Fitting a nanobody to an alphaproteobacterial toxin

How does a binder cover greasy side chains when charged ones lie right beside them? That is the problem posed by this site on a toxin from Alphaproteobacteria, where helices next to a strand mix tryptophan and valines with arginines and aspartates. Burying hydrocarbon usually pays, whereas burying a charge without a partner is costly. Every structure and change in binding here is predicted, not measured.

The target sequence: MKTAVLSPLAQSDLDDIWSHSVSEWGVRRTSNYVVAIRDAIAQLADTPLIAKDCGDIKPGHRKYGVGSHVVFFKVTPDGIDIVRILHQRMDAGRHLV

The starting nanobody: EVQLVESGGGLVQAGDSLRLSCTASGRTSDSSLYAWFRQAPGKEREFVSVIEKKSGDTDYADSVRGRFSISADSAKNTVYLQMNSLKPEDTAVYYCAVFQLFPTVITSKSPPNFHWGQGTQVTVSS

Predicted structure:
Amino acid sequence: MKTAVLSPLAQSDLDDIWSHSVSEWGVRRTSNYVVAIRDAIAQLADTPLIAKDCGDIKPGHRKYGVGSHVVFFKVTPDGIDIVRILHQRMDAGRHLV
Amino acid sequence: EVQLVESGGGLVQAGDSLRLSCTASGRTSDSSLYAWFRQAPGKEREFVSVIEKKSGDTDYADSVRGRFSISADSAKNTVYLQMNSLKPEDTAVYYCAVFQLFPTVITSKSPPNFHWGQGTQVTVSS
């Protein structure tokens, strides 16, 4: 069984996604969106190679798009570590450091 | 892990009210969604109502909007569904469910789903 461990910053990123989206879409639509991000993370824990290598931005990192956001993570022996979940328009080089 | 126990179901007449309770035990976070779903015989389970526990934000299926009200009591770890002006079409097994929004760990074998209670029967006679 593989696991995804969310960093404190990734947990805060999800909280921010919730807070901004719920004010725009309401609870029901926002919950579906967050569930989609969560489902993608579970899939990445099992099959991390579906994500693109982004080691040119930061060594050892991969990225995977979900909706308007990108999940950045590293592969570990037991699964993956989720580093950040950033909006697709954000500069990953500035926020992954 | 979370266990959910529903109560408050029963047999009532059309136009009556009922209040369902869902008590959570075990580990929950402040950022949990609690929802009510129902399943009538021969039909798929359908959404009824949702509350985000921390903010108190709610939503409802159109078929129950204005008649049903979801609320939470954080001191008792309990979520309620107040069902007014009940109709025979509301007859179903009502399920409480919880979903943790911001987990620290997600497992690959179990996609994030609601944890479900065992259900409570509501029967509305005409």
């Amino acid at each position: 069984m593989k696991t995804a461990v969310l960093s404190p910053l990734a947990q805060s990123d999800l909280d921010d996604i919730w807070s901004h989206s719920v004010s725009e879409w309401g609870v029901r639509r926002t919950s579906n969106y967050v569930v989609a991000i969560r489902d993608a993370i579970a899939q990445l824990a099992d099959t991390p190679l579906i994500a693109k290598d982004c080691g040119d931005i930061k060594p050892g990192h991969r990225k995977y798009g979900v909706g308007s956001h990108v999940v950045f993570f590293k592969v570990t022996p037991d699964g993956i570590d989720i580093v950040r979940i950033l909006h697709q328009r954000m500069d990953a080089g500035r926020h992954l450091v | 892990e979370v266990q959910l126990v529903e109560s408050g179901g029963g047999l009532v007449q059309a136009g009556d009210s009922l209040r369902l309770s869902c008590t959570a035990s075990g580990r929950t976070s402040d950022s949990s969604l609690y929802a009510w779903f129902r399943q009538a015989p021969g039909k798929e389970r359908e959404f009824v109502s949702v509350i985000e526990k921390k903010s108190g934000d709610t939503d409802y299926a159109d078929s129950v909007r204005g008649r049903f009200s979801i609320s939470a009591d954080s001191a008792k770890n309990t979520v309620y569904l107040q069902m007014n002006s009940l109709k025979p079409e509301d007859t179903a097994v009502y399920y409480c469910a919880v979903f943790q929004l911001f987990p620290t760990v997600i497992t690959s074998k179990s996609p994030p789903n609601f944890h479900w209670g065992q259900g409570t029967q509501v029967t509305v006679s005409s």

Numbering runs sequentially along each chain, without an antibody scheme. The nanobody's CDR3 loop pairs with the target's strand and reaches across its helices, while CDR1 and CDR2 sit near target Trp18 and Val27. Each round alters the working design, meaning the best nanobody so far.

Round 1. The predicted outcome of p.Leu101Tyr with p.Ile106Val for engagement of the target is a loss. In CDR3, Leu101 rests on target Trp18, while Ile106 sits among target Leu6, Arg38, Ile41 and Ala42. One side chain grows and the other shrinks, but the variant cannot be placed reliably, so we cannot blame either individually.

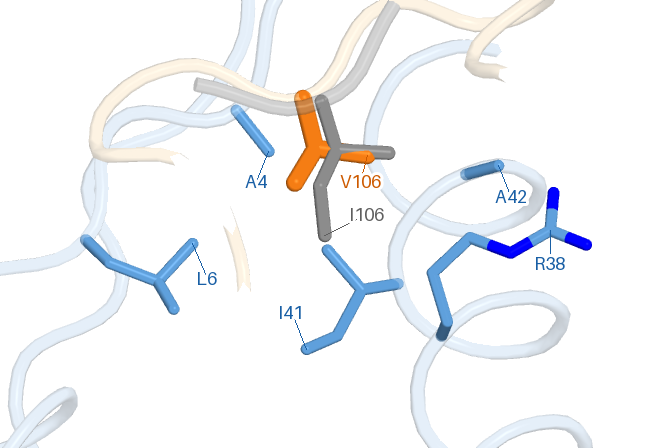
The site of p.Ile106Val, with the old side chain gray, the new one orange, and target Ala4, Leu6, Arg38, Ile41 and Ala42 blue. The close-ups each come from a single predicted structure, whose polar contacts are dashed; the discussion ignores those that don't recur across predictions.

Round 2. When p.Leu33Tyr and p.Pro103Trp are applied, modelled contact with the target weakens. Leu33 in CDR1 leans on target Trp18, and Pro103 in CDR3 on target Arg38. Either larger ring might crowd the interface, though no dependable structure emerges to show it.

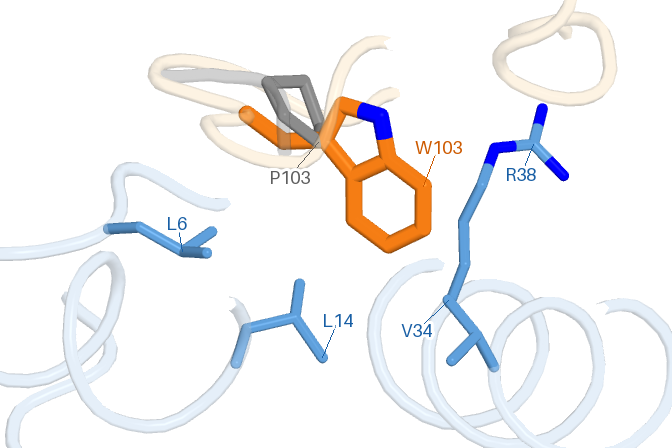
A view of p.Pro103Trp with target Leu6, Leu14, Val34 and Arg38.

Round 3. At a glance, p.Asp57Leu seems neutral for predicted binding. This CDR2 position trades target Val27 for Val22, and binder Tyr60 gains a backbone hydrogen bond to target Arg28. Leucine suits a valine neighbor, but the gains and losses apparently cancel. We keep Asp57.

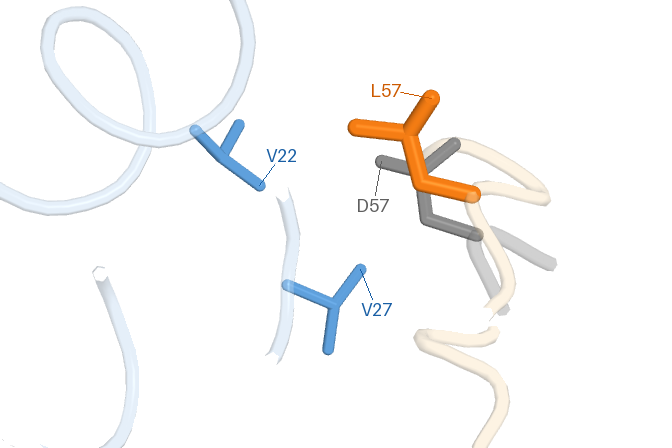
Here p.Asp57Leu appears with target Val22 and Val27.

Round 4. Owing to p.Leu101Tyr and p.Phe102Trp, the computed complex weakens. Both original CDR3 residues touch target Trp18, and Phe102 also meets target Leu14 and Asp15. Enlarging both may overfill this patch, although their new positions are uncertain.

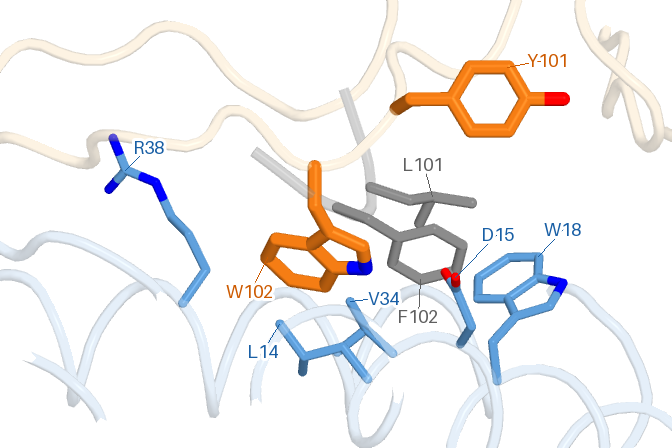
Both p.Leu101Tyr and p.Phe102Trp, with target Leu14, Asp15, Trp18, Val34 and Arg38.

Round 5. Following p.Leu33Phe, the nanobody is predicted to bind more weakly. Leucine's contact with target Trp18 gives way to an unsettled arrangement. Phenylalanine is hydrophobic too, so I suspect its size or flat shape is the difficulty.

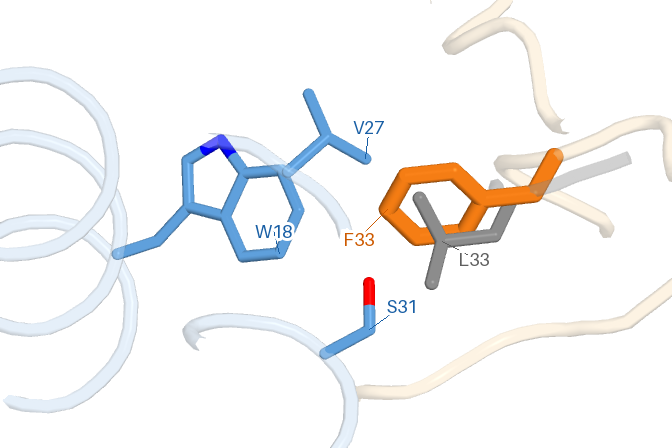
The site of p.Leu33Phe, with target Trp18, Val27 and Ser31.

Round 6. For p.Ile106Ser, the expected result is poorer engagement. Isoleucine hydrogen-bonds through its backbone to target Ala4 and nestles against target Leu6 and Ile41. Serine could keep the backbone pairing, yet no convincing complex forms, suggesting that the hydrophobic side chain matters too.

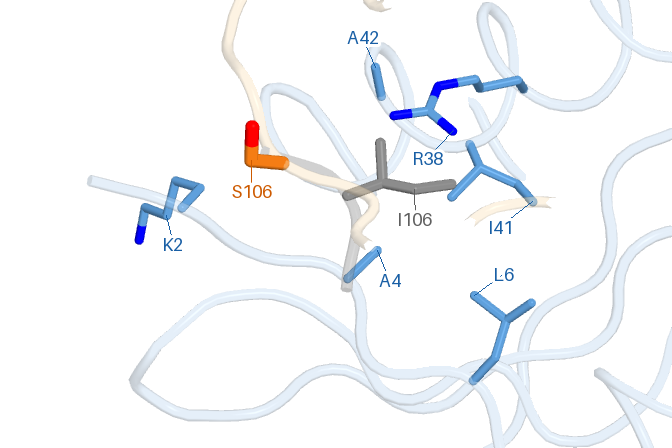
A view of p.Ile106Ser with target Ala4, Leu6, Arg38, Ile41 and Ala42.

Round 7. With p.Pro103Leu applied, contact is expected to weaken. Proline lies against target Arg38, whereas leucine's placement is unresolved. Leucine offers ample hydrocarbon but lacks the ring that restrains the backbone, which may help shape CDR3.

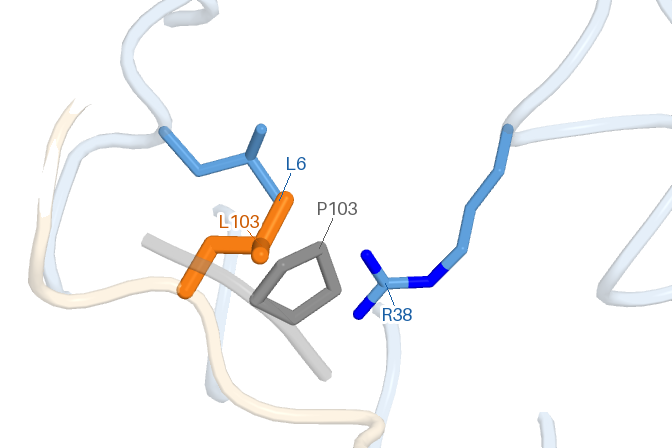
Here p.Pro103Leu appears with target Leu6 and Arg38.

Round 8. The pair p.Ser108Arg and p.Pro111Val seems to hurt predicted binding. In CDR3, Ser108 hydrogen-bonds to the backbone of target Lys2 and touches target Ala45 and Asp46, while Pro111 just grazes target Asp39. Arginine could in principle pair with an aspartate, but we get no trustworthy model of that and cannot separate the replacements.

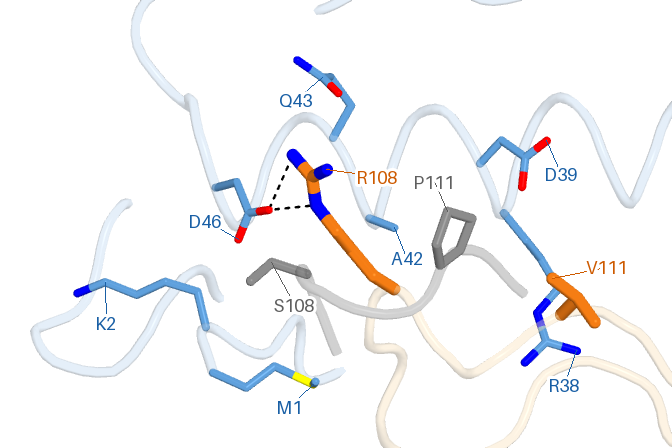
Both p.Ser108Arg and p.Pro111Val, with target Lys2, Asp39, Ala42 and Asp46.

Round 9. With p.Leu101Ser, the modelled complex weakens and loses its defined geometry. Small, polar serine probably cannot cover target Trp18 as leucine does. This time the loss belongs to position 101 alone.

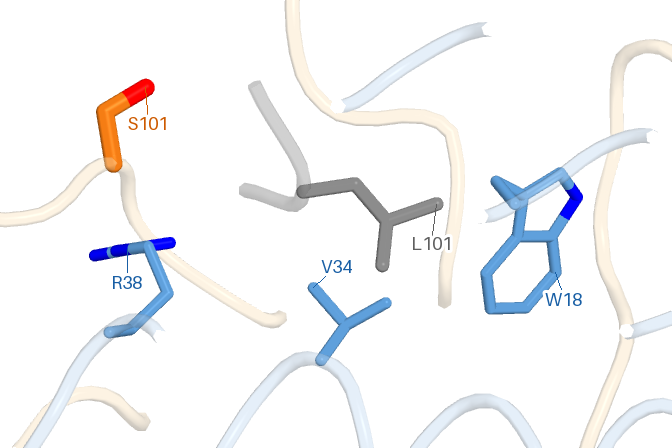
The p.Leu101Ser variant, overlaid on the working design's pose, with target Trp18, Val34 and Arg38.

Round 10. After p.Val105Leu, predicted binding is weaker. Val105 touches target Thr3, within the stretch of CDR3 that pairs with the target's strand. The leucine variant's docking is uncertain; perhaps valine, branched close to the backbone, better supports an extended chain.

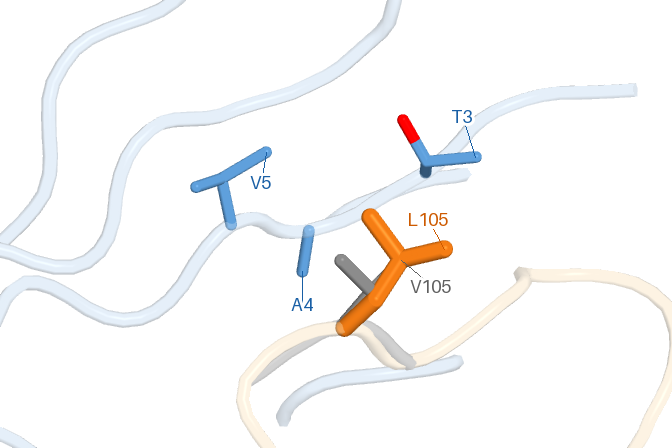
The site of p.Val105Leu, with target Thr3, Ala4 and Val5.

Round 11. The computed outcome of p.Leu33Tyr by itself is a loss, with no clear successor to leucine's contact on target Trp18. Tyrosine and phenylalanine now both suggest too little room for a ring here. This replacement could also account for round 2, leaving p.Pro103Trp unjudged.

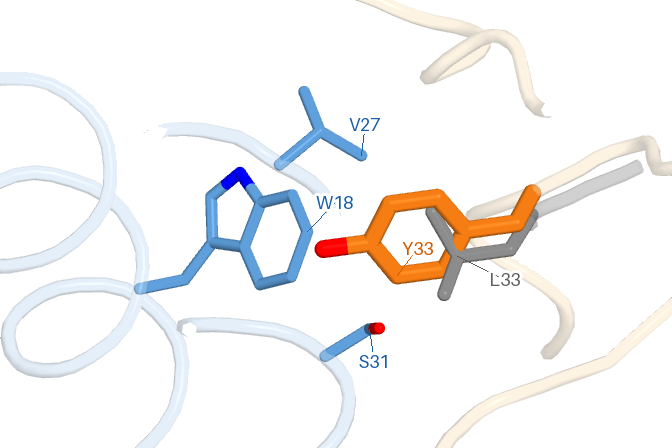
The p.Leu33Tyr variant, overlaid on the working design's pose, with target Trp18, Val27 and Ser31.

Round 12. When we apply p.Asp57Tyr, predicted contact weakens. Aspartate lies beside target Val27, but tyrosine finds no reliable seat. Since leucine is tolerated, ring bulk is a likelier cause than the missing charge.

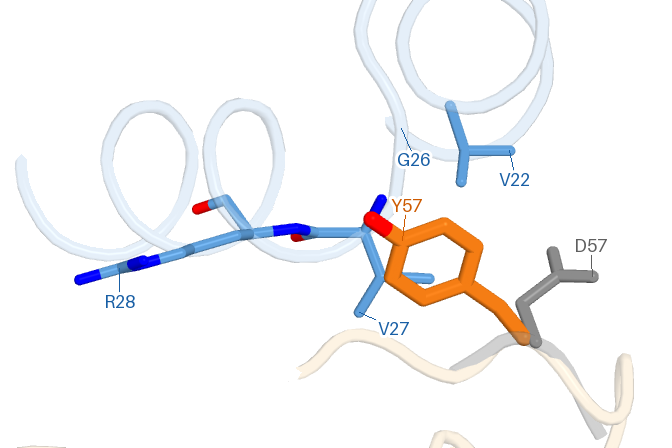
The p.Asp57Tyr variant, overlaid on the working design's pose, with target Val22, Gly26, Val27 and Arg28.

Round 13. A quick look at p.Asp57Phe with p.Ser108Trp suggests harm to predicted binding. Rings replace small residues that touch target Val27 and Lys2, respectively. Either could clash, and the model is too uncertain to say which.

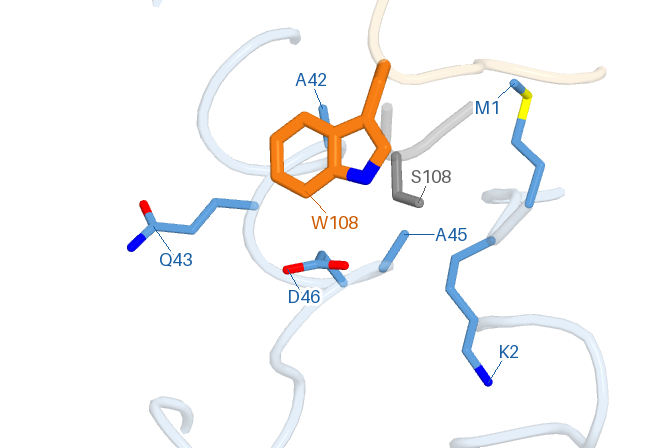
A view of p.Ser108Trp with target Lys2, Ala42, Ala45 and Asp46.

Round 14. Owing to p.Pro103Thr, the complex is expected to weaken. Nothing definite replaces proline's contact with target Arg38. Compact, polar threonine and larger, greasy leucine both fall short, which strengthens the case for backbone restraint.

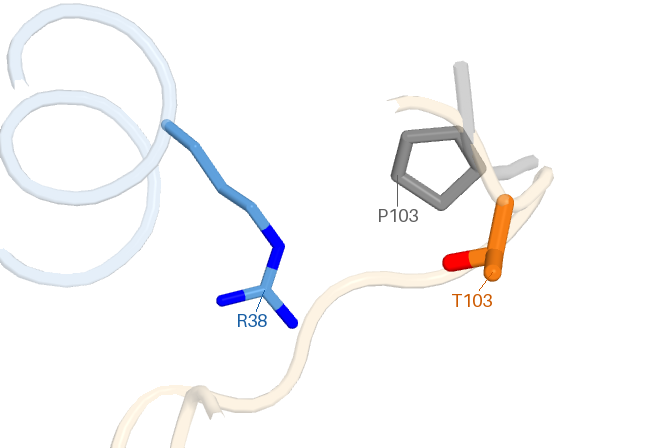
Here p.Pro103Thr appears with target Arg38.

Round 15. Following p.Ile106Gln, the nanobody binds more weakly in the prediction, with no settled orientation. Glutamine restores the bulk that serine lacks, but brings an amide to the spot beside target Leu6 and Ile41. The position appears to need hydrocarbon specifically.

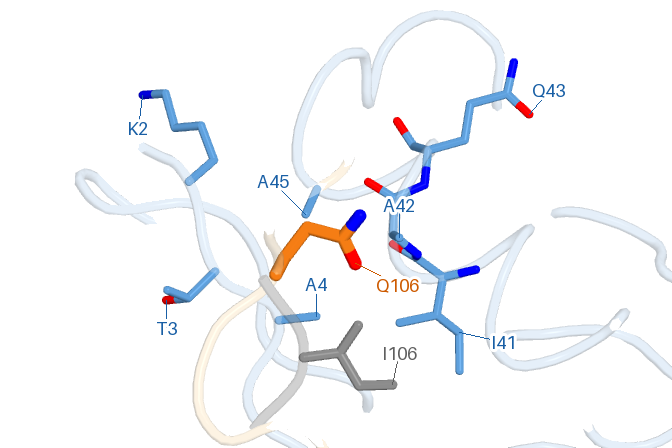
The p.Ile106Gln variant, overlaid on the working design's pose, with target Ala4, Ile41, Ala42 and Ala45.

Round 16. The modelled outcome of p.Leu101Lys with p.Ser108Leu is a loss. A charge replaces the leucine on target Trp18, and the serine beside target Lys2 gives up its hydroxyl. Either could hurt, and no credible structure distinguishes them. The starting sequence remains our working design.

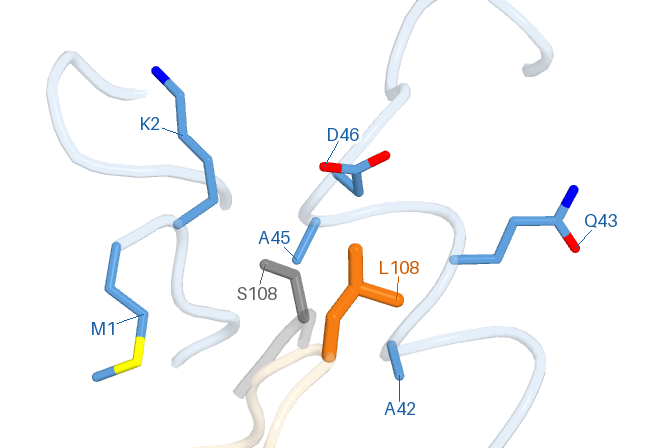
The site of p.Ser108Leu, with target Lys2, Ala42, Ala45 and Asp46.

Round 17. When p.Glu52Phe and p.Pro111Arg are applied, contact with the target is predicted to strengthen greatly. In CDR2, phenylalanine takes over glutamate's contact with target Trp18, putting a ring against the indole where there was an acid. Arg111 has no steady partner, whereas proline brushed target Asp39.

The surroundings shift as well. Binder Ser55 and Asp57 gain hydrogen bonds to target Trp18, and binder Leu101 reaches target Ser31. Binder Asp57, Asp59 and Phe99 give up packing against target Val27, Arg28 and Arg38, respectively. The new ring is a tempting explanation, but neither replacement is tested alone, and removing proline could also reshape CDR3. Both enter the working design.

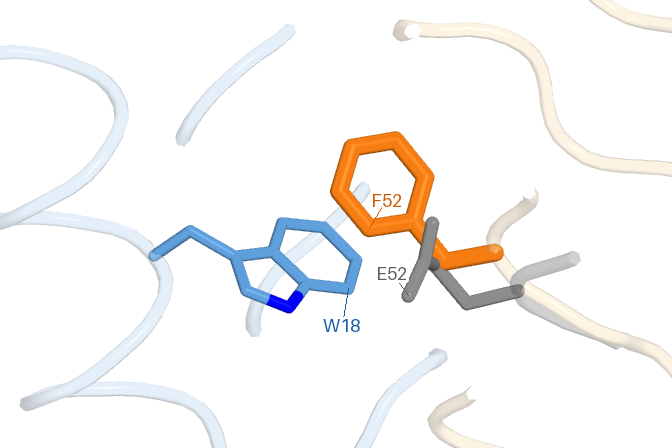
A view of p.Glu52Phe with target Trp18.

Round 18. On inspection, p.Ser110Asp seems to help predicted binding. This CDR3 serine has no lasting target contact, but aspartate forms a salt bridge with target Arg38, and binder Leu101 gains contact with target Val34. These gains apparently outweigh the like charge of nearby target Asp39. We carry Asp110 forward.

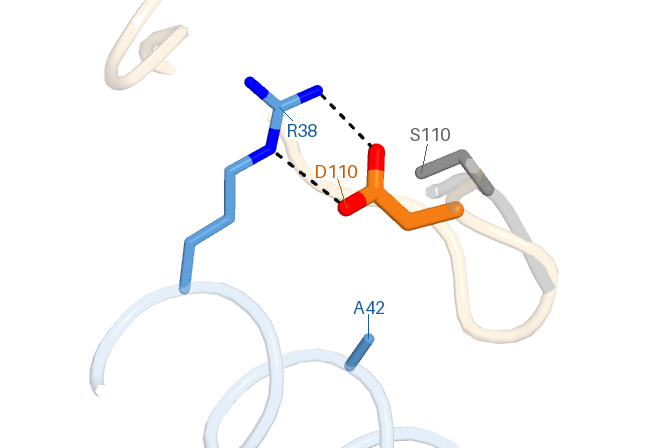
Here p.Ser110Asp appears with target Arg38 and Ala42.

Round 19. Owing to p.Ser55Pro, the computed complex weakens sharply. Serine hydrogen-bonds to target Trp18, while proline makes no consistent contact. Binder Asp57 also loses its hydrogen bond to that tryptophan, binder Lys54 its salt bridge with target Asp15, and binder Val50 its contact with target Val27. Such widespread losses suggest that proline distorts CDR2. We keep Ser55.

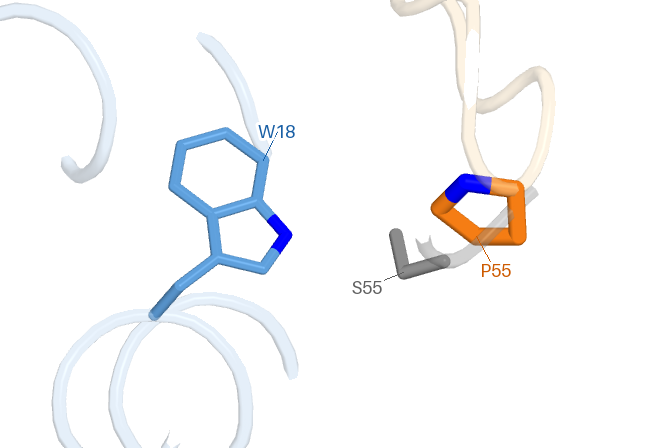
The site of p.Ser55Pro, with target Trp18.

The best design overall carries p.Glu52Phe, p.Ser110Asp and p.Pro111Arg. It is predicted to bind far better than the start, with a confidently modelled interface.

Its sequence: EVQLVESGGGLVQAGDSLRLSCTASGRTSDSSLYAWFRQAPGKEREFVSVIFKKSGDTDYADSVRGRFSISADSAKNTVYLQMNSLKPEDTAVYYCAVFQLFPTVITSKDRPNFHWGQGTQVTVSS

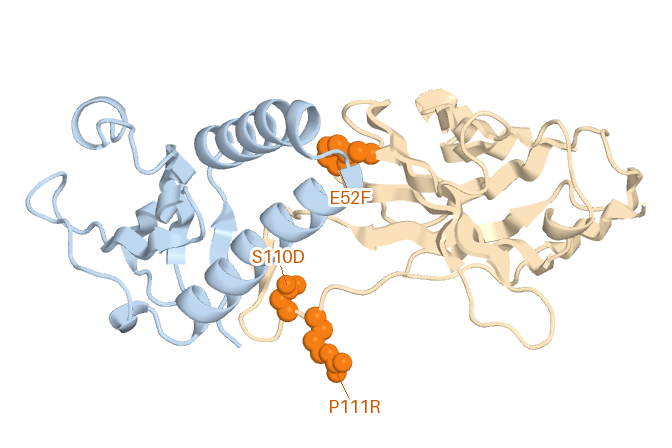
The whole final complex, with the target pale blue, the binder pale orange, and side chains that differ from the start as orange spheres.

So what does this target want? Around its Trp18, the predictions favor hydrophobic cover with polar partners alongside: binder Phe52 and Leu101 supply the packing, and Ser55 and Asp57 the hydrogen bonds. Nearby, binder Phe102 covers target Leu14 and Val34.

Along the target's strand, they favor an extended CDR3, with binder Thr104, Ile106 and Ser108 pairing backbone to backbone with target Leu6, Ala4 and Lys2. Position 106 prefers its hydrophobic isoleucine, 105 its valine and 103 its proline. Small Ser108 looks worth keeping, though it is only ever replaced in combination.

The target's charges are best met with opposite ones, as binder Asp110, Asp59 and Lys54 meet target Arg38, Arg28 and Asp15. Only Asp110 is tested directly.

Finally, the predictions argue against aromatic rings at binder positions 33 and 57, serine at 101, polar residues at 106, and proline at 55.